# Substitutions in a nanobody designed against a PepSY-like domain protein

The target is a putative beta-lactamase-inhibitor-like PepSY-like domain-containing protein from a Pseudomonadota bacterium.

Target sequence: MALLLPGWAAADEKVPVDKLPQAVRAAIEQRFPGAELLKAERDVHRGQIEYEVKLRHEGRRYEVEVLENGEIRDIDRDD

Starting nanobody, numbered sequentially along the chain: QVQLVESGGGSVQAGGSLRLSCAASGSGFSVSTMGWYRQAPGKQRELVAAINSYGRIKYADFVKGRFTISRDNAKNTVYLQMNSLKPEDTAVYYCKALIRFGGPLAPADPYWGQGTQVTVSS

Co-folded model of the target and the binder:
């Protein structure tokens, strides 16, 4: 929840889930097969592009931090 | 197993400062995102600030540069430096930590502190 709030000095940008980079979508599908993607935000932090992706998988909500290249940095339960 | 210990609350006059601390103590875990929420009587608990393990920070809009969140990863401790306090900042402040008990792709689960009262008088 906290990772989705606007107000960062760096530009947090809402991203349609169908416009996430393919590497990001592939990494999420591999870790969470069949997940329903709910929301995404794009952020630039220290020169790296990363995405916060909210998803539902097997009845639970998660918030996943993943770099543009598909490297998952964090998986947080968001219930 | 894991306990969140908050400290630093209290009463101050408007314009004053307080520094909150919250440490995640225990063993066998790693800490993902840490943050602060607040709840005034009759209101919903709301985010104040959060910081992930890589240093990415989010603030609520009402903070407007008055508060600074930071963390010490070696101590699993998050801090909230609150400056230019206003009476509307009066609330119970809760530490939240997302705590992981598995490998790096295991989900981190939310844990909450008991809360610490902050009272700002005119």
């Amino acid at each position: 929840m906290a990772l989705l709030l606007p107000g960062w000095a760096a530009a947090d940008e809402k991203v349609p889930v169908d416009k996430l980079p393919q590497a990001v979508r592939a990494a999420i599908e591999q870790r969470f097969p069949g997940a329903e993607l709910l929301k995404a935000e794009r952020d630039v932090h220290r020169g790296q592009i990363e995405y916060e992706v909210k998803l539902r998988h097997e009845g639970r909500r998660y918030e996943v931090e993943v770099l543009e290249n598909g490297e998952i940095r964090d998986i947080d339960r968001d219930d | 197993q894991v306990q969140l210990v908050e400290s630093g609350g209290g009463s101050v006059q408007a314009g004053g400062s307080l520094r909150l601390s919250c440490a995640a103590s225990g063993s066998g875990f790693s800490v993902s995102t840490m943050g602060w929420y607040r709840q005034a009587p009759g209101k919903q608990r709301e985010l104040v600030a959060a910081i992930n393990s890589y240093g990415r920070i989010k603030y609520a809009d009402f903070v407007k540069g008055r508060f600074t969140i930071s963390r010490d990863n070696a101590k699993n401790t998050v801090y909230l430096q609150m400056n230019s306090l206003k009476p509307e900042d009066t609330a119970v402040y809760y530490c939240k930590a997302l705590i992981r008990f598995g490998g790096p792709l295991a989900p981190a689960d939310p844990y909450w502190g008991q809360g610490t009262q902050v009272t700002v008088s005119s």

All structures and binding outcomes here are computer predictions, not measurements.

## 1. T33S

T33, in the binder's CDR1, hydrogen-bonded to target D76. Following T33S, predicted binding was about as good as with the starting design, which remained the current lead. Serine kept the bond, suggesting that threonine's methyl group added little.

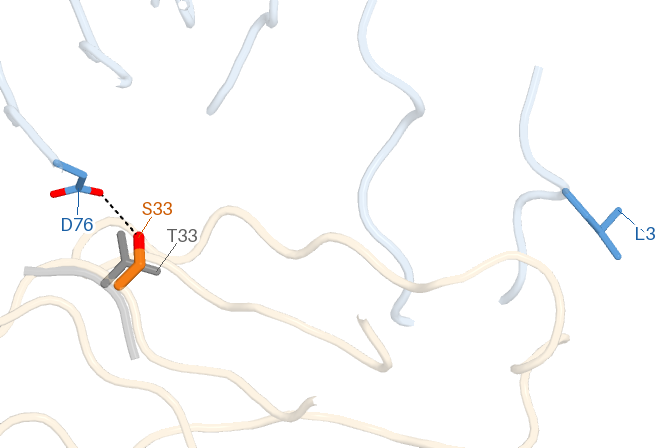
T33S near target L3 and D76, with the old side chain gray, the new one orange and target residues blue. Throughout, dashed lines are the polar contacts of just the one model drawn; a bond that most other predictions lack is treated as absent in the text.

## 2. I57M

I57, in the binder's CDR2, had no lasting contact with the target. Predicted affinity was essentially flat with I57M, and the substitution was dropped. Methionine did not engage the target either.

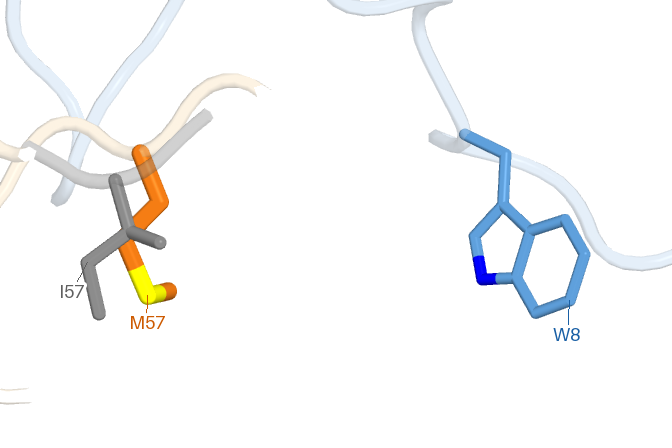
I57M near target W8.

## 3. R56F and K58R

In CDR2, binder R56 formed salt bridges with target D12, D43, E52 and E65, and binder K58 with target E41 and E52. According to the prediction, R56F with K58R made the binder worse at holding the target. The mutant could not be placed reliably. Removing a positive charge from such an acidic patch was a plausible cause, though neither substitution was tried alone.

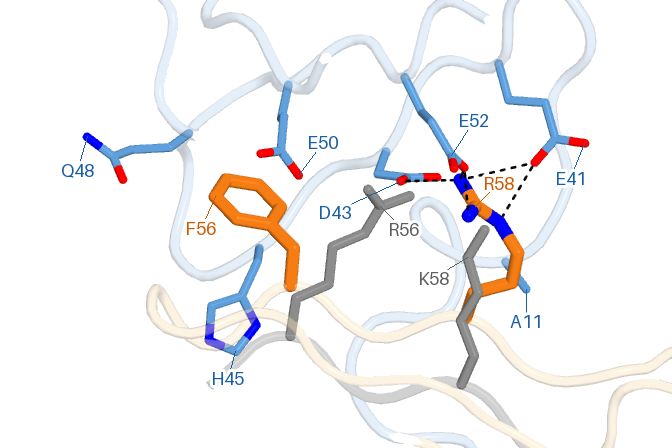
R56F and K58R with target residues including E41, D43, E50 and E52.

## 4. Y59W

Binder Y59, in CDR2, only grazed target W8. The Y59W mutant roughly matched the current lead in computed affinity and was not kept. The larger ring found no persistent contact, so this position probably contributed little.

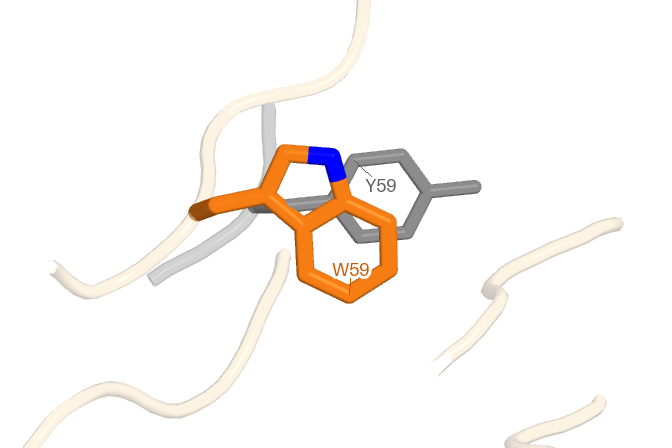
Y59W, with no target residue close enough to be drawn.

## 5. S53R

Binder S53, also in CDR2, made only glancing contact with target D74. S53R came out ahead in predicted binding and became the current lead. Arginine packed against target D74, formed a salt bridge with it and hydrogen-bonded to the backbone of target R73. Its length and charge apparently suited a carboxylate that serine could hardly reach.

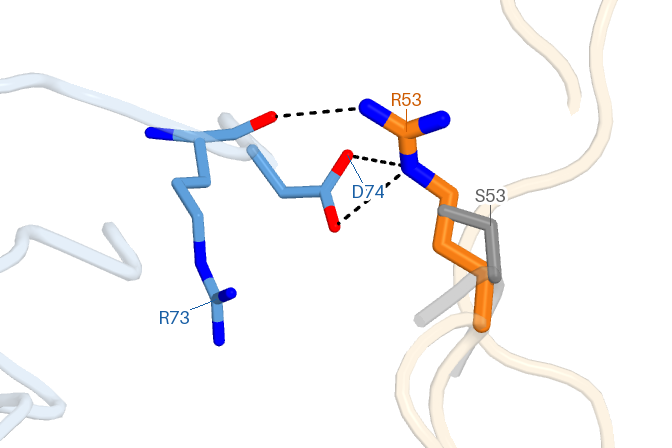
S53R with target R73 and D74.

## 6. A108S

Binder A108, in CDR3, paired backbone to backbone with the target strand at I75 and R77. Following A108S, the target was predicted to be bound less well, and the current lead stood.

Serine kept the pairing and added hydrogen bonds to target D76 and the I75 backbone. However, binder T33 lost its bond to target D76, and binder R56 shifted from target E41 and E65 toward H45. The new hydroxyl may have competed with binder T33 for the same aspartate.

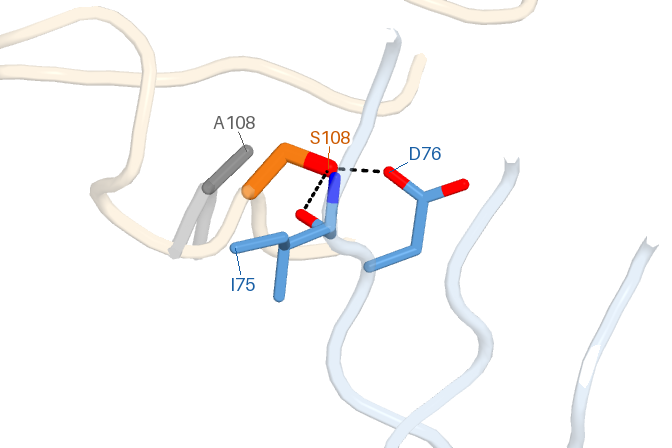
A108S with target I75 and D76.

## 7. P107I

Binder P107, in CDR3, rested against target Y62, I75 and R77. Predicted affinity rose sharply with P107I, making this mutant the current lead, with S53R retained.

Isoleucine packed against target Y62 and R77, and binder S32 gained contact with target D74, while several contacts with target I75 disappeared. These changes did not explain so large a gain. A branched hydrophobic side chain may have fitted better, or removing proline may have relaxed the loop.

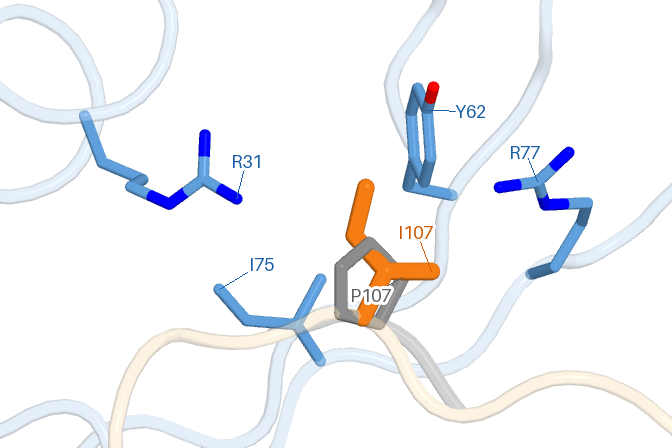
P107I with target R31, Y62, I75 and R77.

## 8. R53Y and L105R

Binder R53 engaged target D74 and the R73 backbone. Binder L105, in CDR3, lay against target I72 and hydrogen-bonded through its backbone to target R31. According to the prediction, R53Y with L105R left the binder far worse at holding the target, and both were dropped.

Tyrosine made no stable contact, and arginine kept only the backbone bond. The lost salt bridge, the lost hydrophobic packing or both could have been responsible.

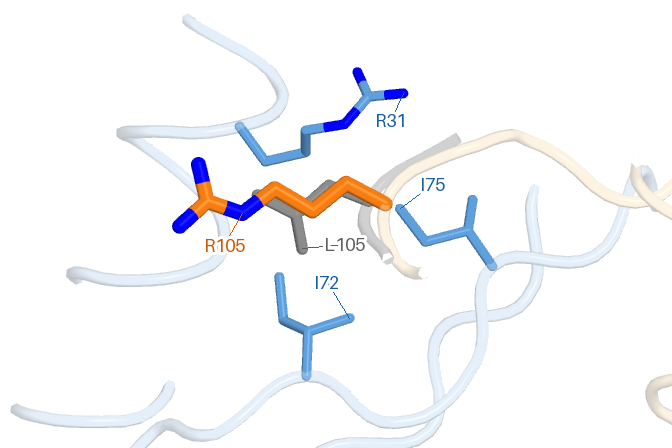
L105R with target R31, I72 and I75.

## 9. Y54N and L105E

Binder Y54, in CDR2, packed against and hydrogen-bonded to target R73, while its backbone bonded to target H45. Binder L105 contacted target R31 and I72. The mutant combining Y54N and L105E had much lower computed affinity than the current lead and was set aside.

Glutamate preserved leucine's contacts, but asparagine bonded to target E50 and E65 instead. Binder R53 left target D74 for E65 and came close to the like-charged target R73. This suggested a disturbed CDR2, although a cost from L105E could not be excluded.

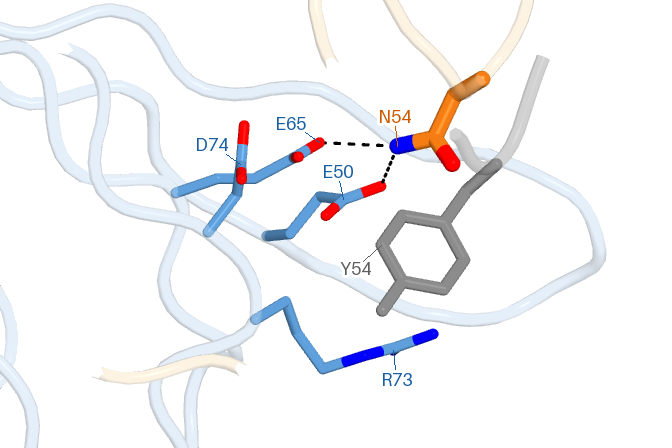
Y54N with target E50, E65, R73 and D74.

## 10. Y54E

Y54E alone replaced the binder ring that lay against target R73. This mutant came out far behind the current lead in predicted binding. Glutamate did not pair with that arginine; it packed against target H45, close to the acidic E65 and D74. Charge repulsion and the missing ring probably both hurt.

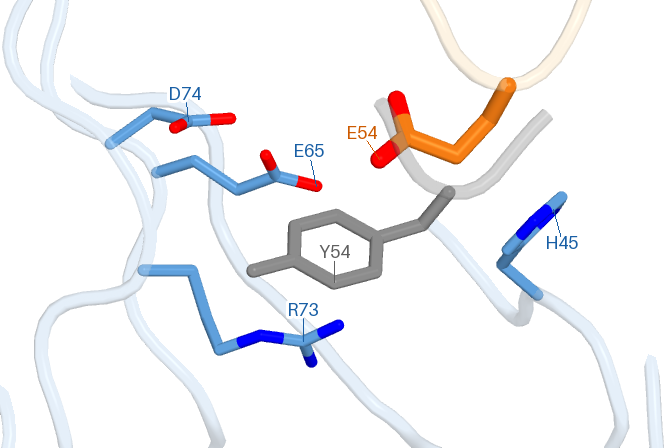
Y54E with target H45, E65, R73 and D74.

## 11. R53W

Binder R53 held target D74 by a salt bridge and bonded to the target R73 backbone. Following R53W, predicted binding was far weaker than for the current lead. Tryptophan, like tyrosine before it, made no lasting contact, and binder S32 lost its packing against target D74. Bulk was apparently no substitute for a flexible, positive side chain.

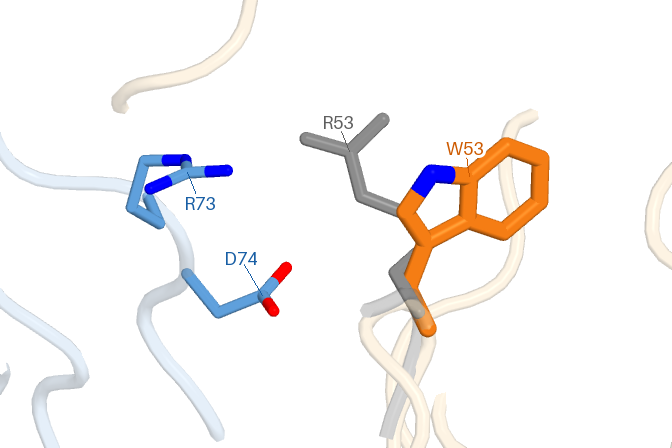
R53W with target R73 and D74.

## 12. G55Y and L105Y

Binder G55, in CDR2, only brushed target H45, while binder L105 contacted target R31 and I72. Predicted affinity went down with G55Y and L105Y together, and neither was kept.

Binder Y55 packed against target R46, and binder Y105 kept leucine's contacts while adding packing against target R31. These gains did not account for the decline. Replacing glycine may have strained the loop, but the two effects were not separated.

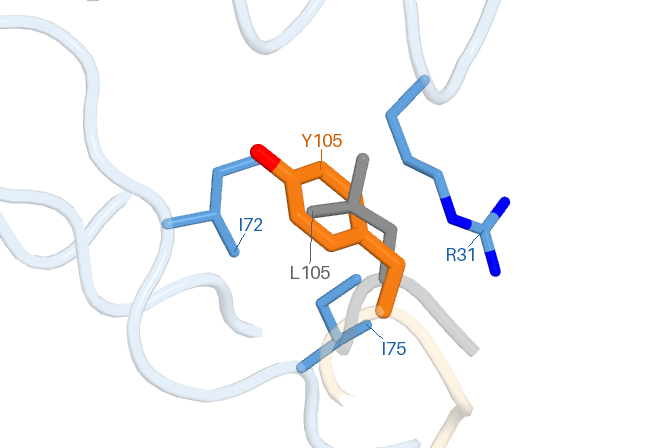
L105Y with target R31, I72 and I75.

## 13. Y54H

Y54H put a smaller ring where the binder's tyrosine contacted target R73 and H45. According to the prediction, it weakened the binder's hold, so the current lead stayed. Histidine kept those contacts and added a hydrogen bond to target D74, although binder R56 lost its salt bridge to target E65. The decline was milder than with glutamate, consistent with a ring partly replacing tyrosine.

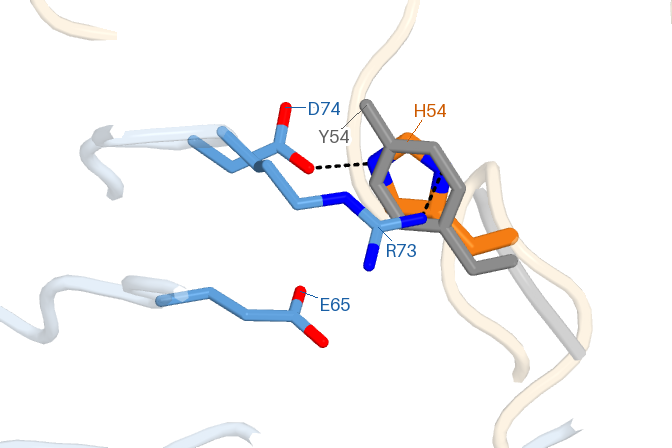
Y54H with target E65, R73 and D74.

## 14. T33R and A108S

Binder T33 hydrogen-bonded to target D76. Binder A108 packed against the same residue and paired with the backbone of target I75 and R77. The mutant carrying T33R and A108S had higher computed affinity and became the current lead.

Arginine formed salt bridges with target E63 and D76. Serine kept alanine's contacts and added a bond to the target I75 backbone, this time without bonding to D76. Since A108S alone had lowered predicted binding, T33R was the likelier contributor. However, it was never tried alone, and P107I had since changed the loop.

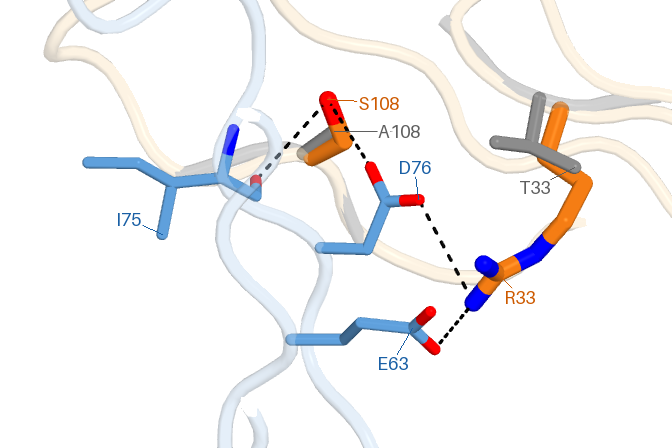
A108S and T33R with target E63, I75 and D76.

## 15. S32R and L98I

Binder S32, in CDR1, packed against target D74 and hydrogen-bonded to D76, while binder L98, in CDR3, packed against target D76. Together, S32R and L98I fell far behind the current lead in predicted binding.

Isoleucine kept leucine's contact. The new arginine bonded to the target R73 backbone and formed a salt bridge with D74, but serine's bond to D76 was gone and binder R53 lost its own bridge. The arginines may have competed, though L98I could also have contributed.

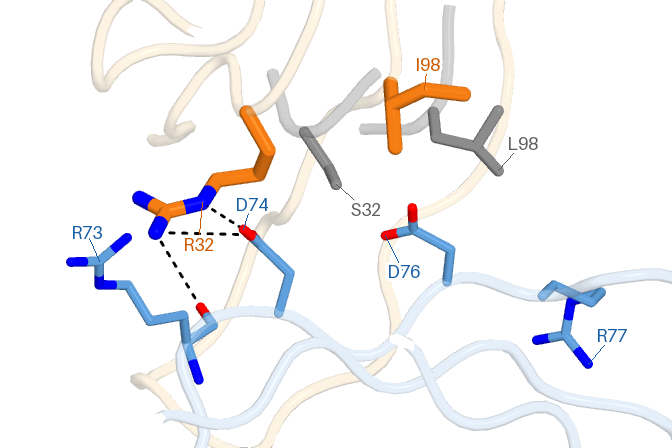
S32R and L98I with target R73, D74, D76 and R77.

## 16. L105M

Binder L105 now packed against both target R31 and I72, with its backbone still bonded to R31. Following L105M, predicted binding was about the same, and leucine was retained. Methionine reproduced these contacts, suggesting that either hydrophobic side chain suited the site.

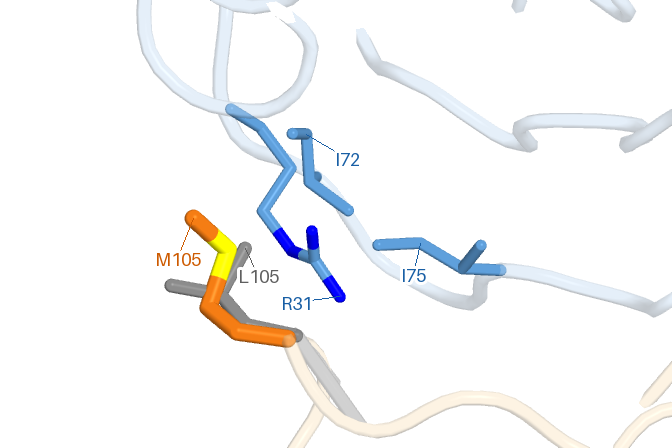
L105M with target R31, I72 and I75.

## 17. I107D

Binder I107 packed against target Y62 and R77. Predicted affinity dropped steeply with I107D, and the substitution was discarded. No reliable bound arrangement emerged. Despite the nearby target arginine, this site seemed to need nonpolar packing, which proline and isoleucine offered and aspartate did not.

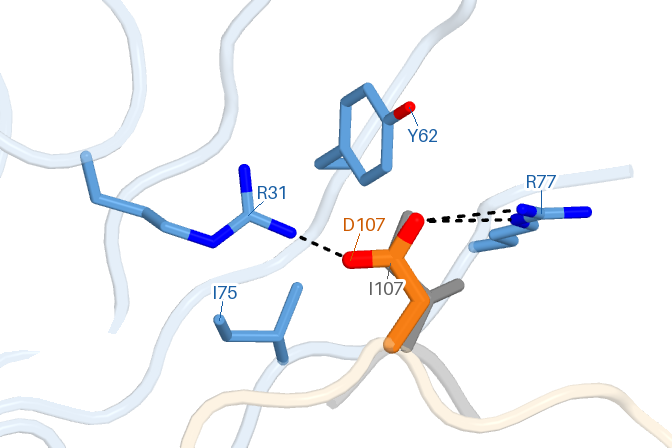
I107D with target R31, Y62, I75 and R77.

## The final design and what the target wants

The best design was mutant 14, carrying T33R, S53R, P107I and A108S. Its predicted binding was far better than the starting design's, and its interface was modelled with confidence.

Final sequence: QVQLVESGGGSVQAGGSLRLSCAASGSGFSVSRMGWYRQAPGKQRELVAAINRYGRIKYADFVKGRFTISRDNAKNTVYLQMNSLKPEDTAVYYCKALIRFGGPLAISDPYWGQGTQVTVSS

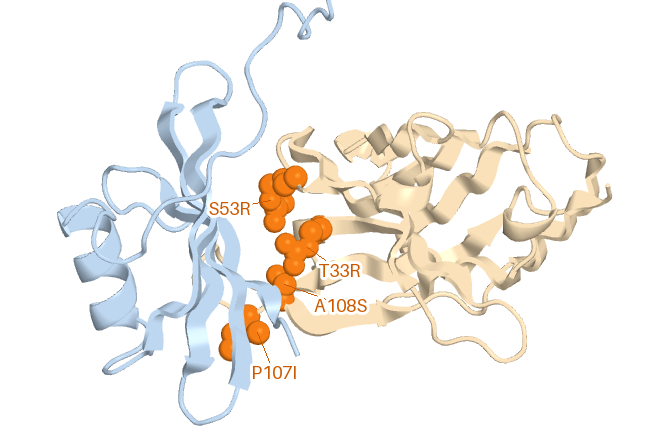
The final complex, with the target pale blue, the binder pale orange and side chains that differ from the start as orange spheres.

The predictions favored positive side chains spread over the target's acidic surface. Binder R33 paired with target E63 and D76, binder R53 and R100 with target D74, and binder R56 and K58 with target E41 and E52, with R56 also reaching D12. Binder D109 supplied the opposite charge to target R77. Of these positions, only 53 had its preference shown by single substitutions.

They also favored tyrosine at binder position 54 against target R73, leucine or methionine at 105 against target R31 and I72, and especially isoleucine at 107 against target Y62 and R77. Binder position 108 paired through its backbone with the target strand, and serine there had no demonstrated benefit of its own.

The predictions argued against aromatics at binder position 53, acids at 54 or 107, and replacing R56 and K58 together. They also suggested caution with new polar groups at 32 or 108, where a contact could be gained at a neighbor's expense.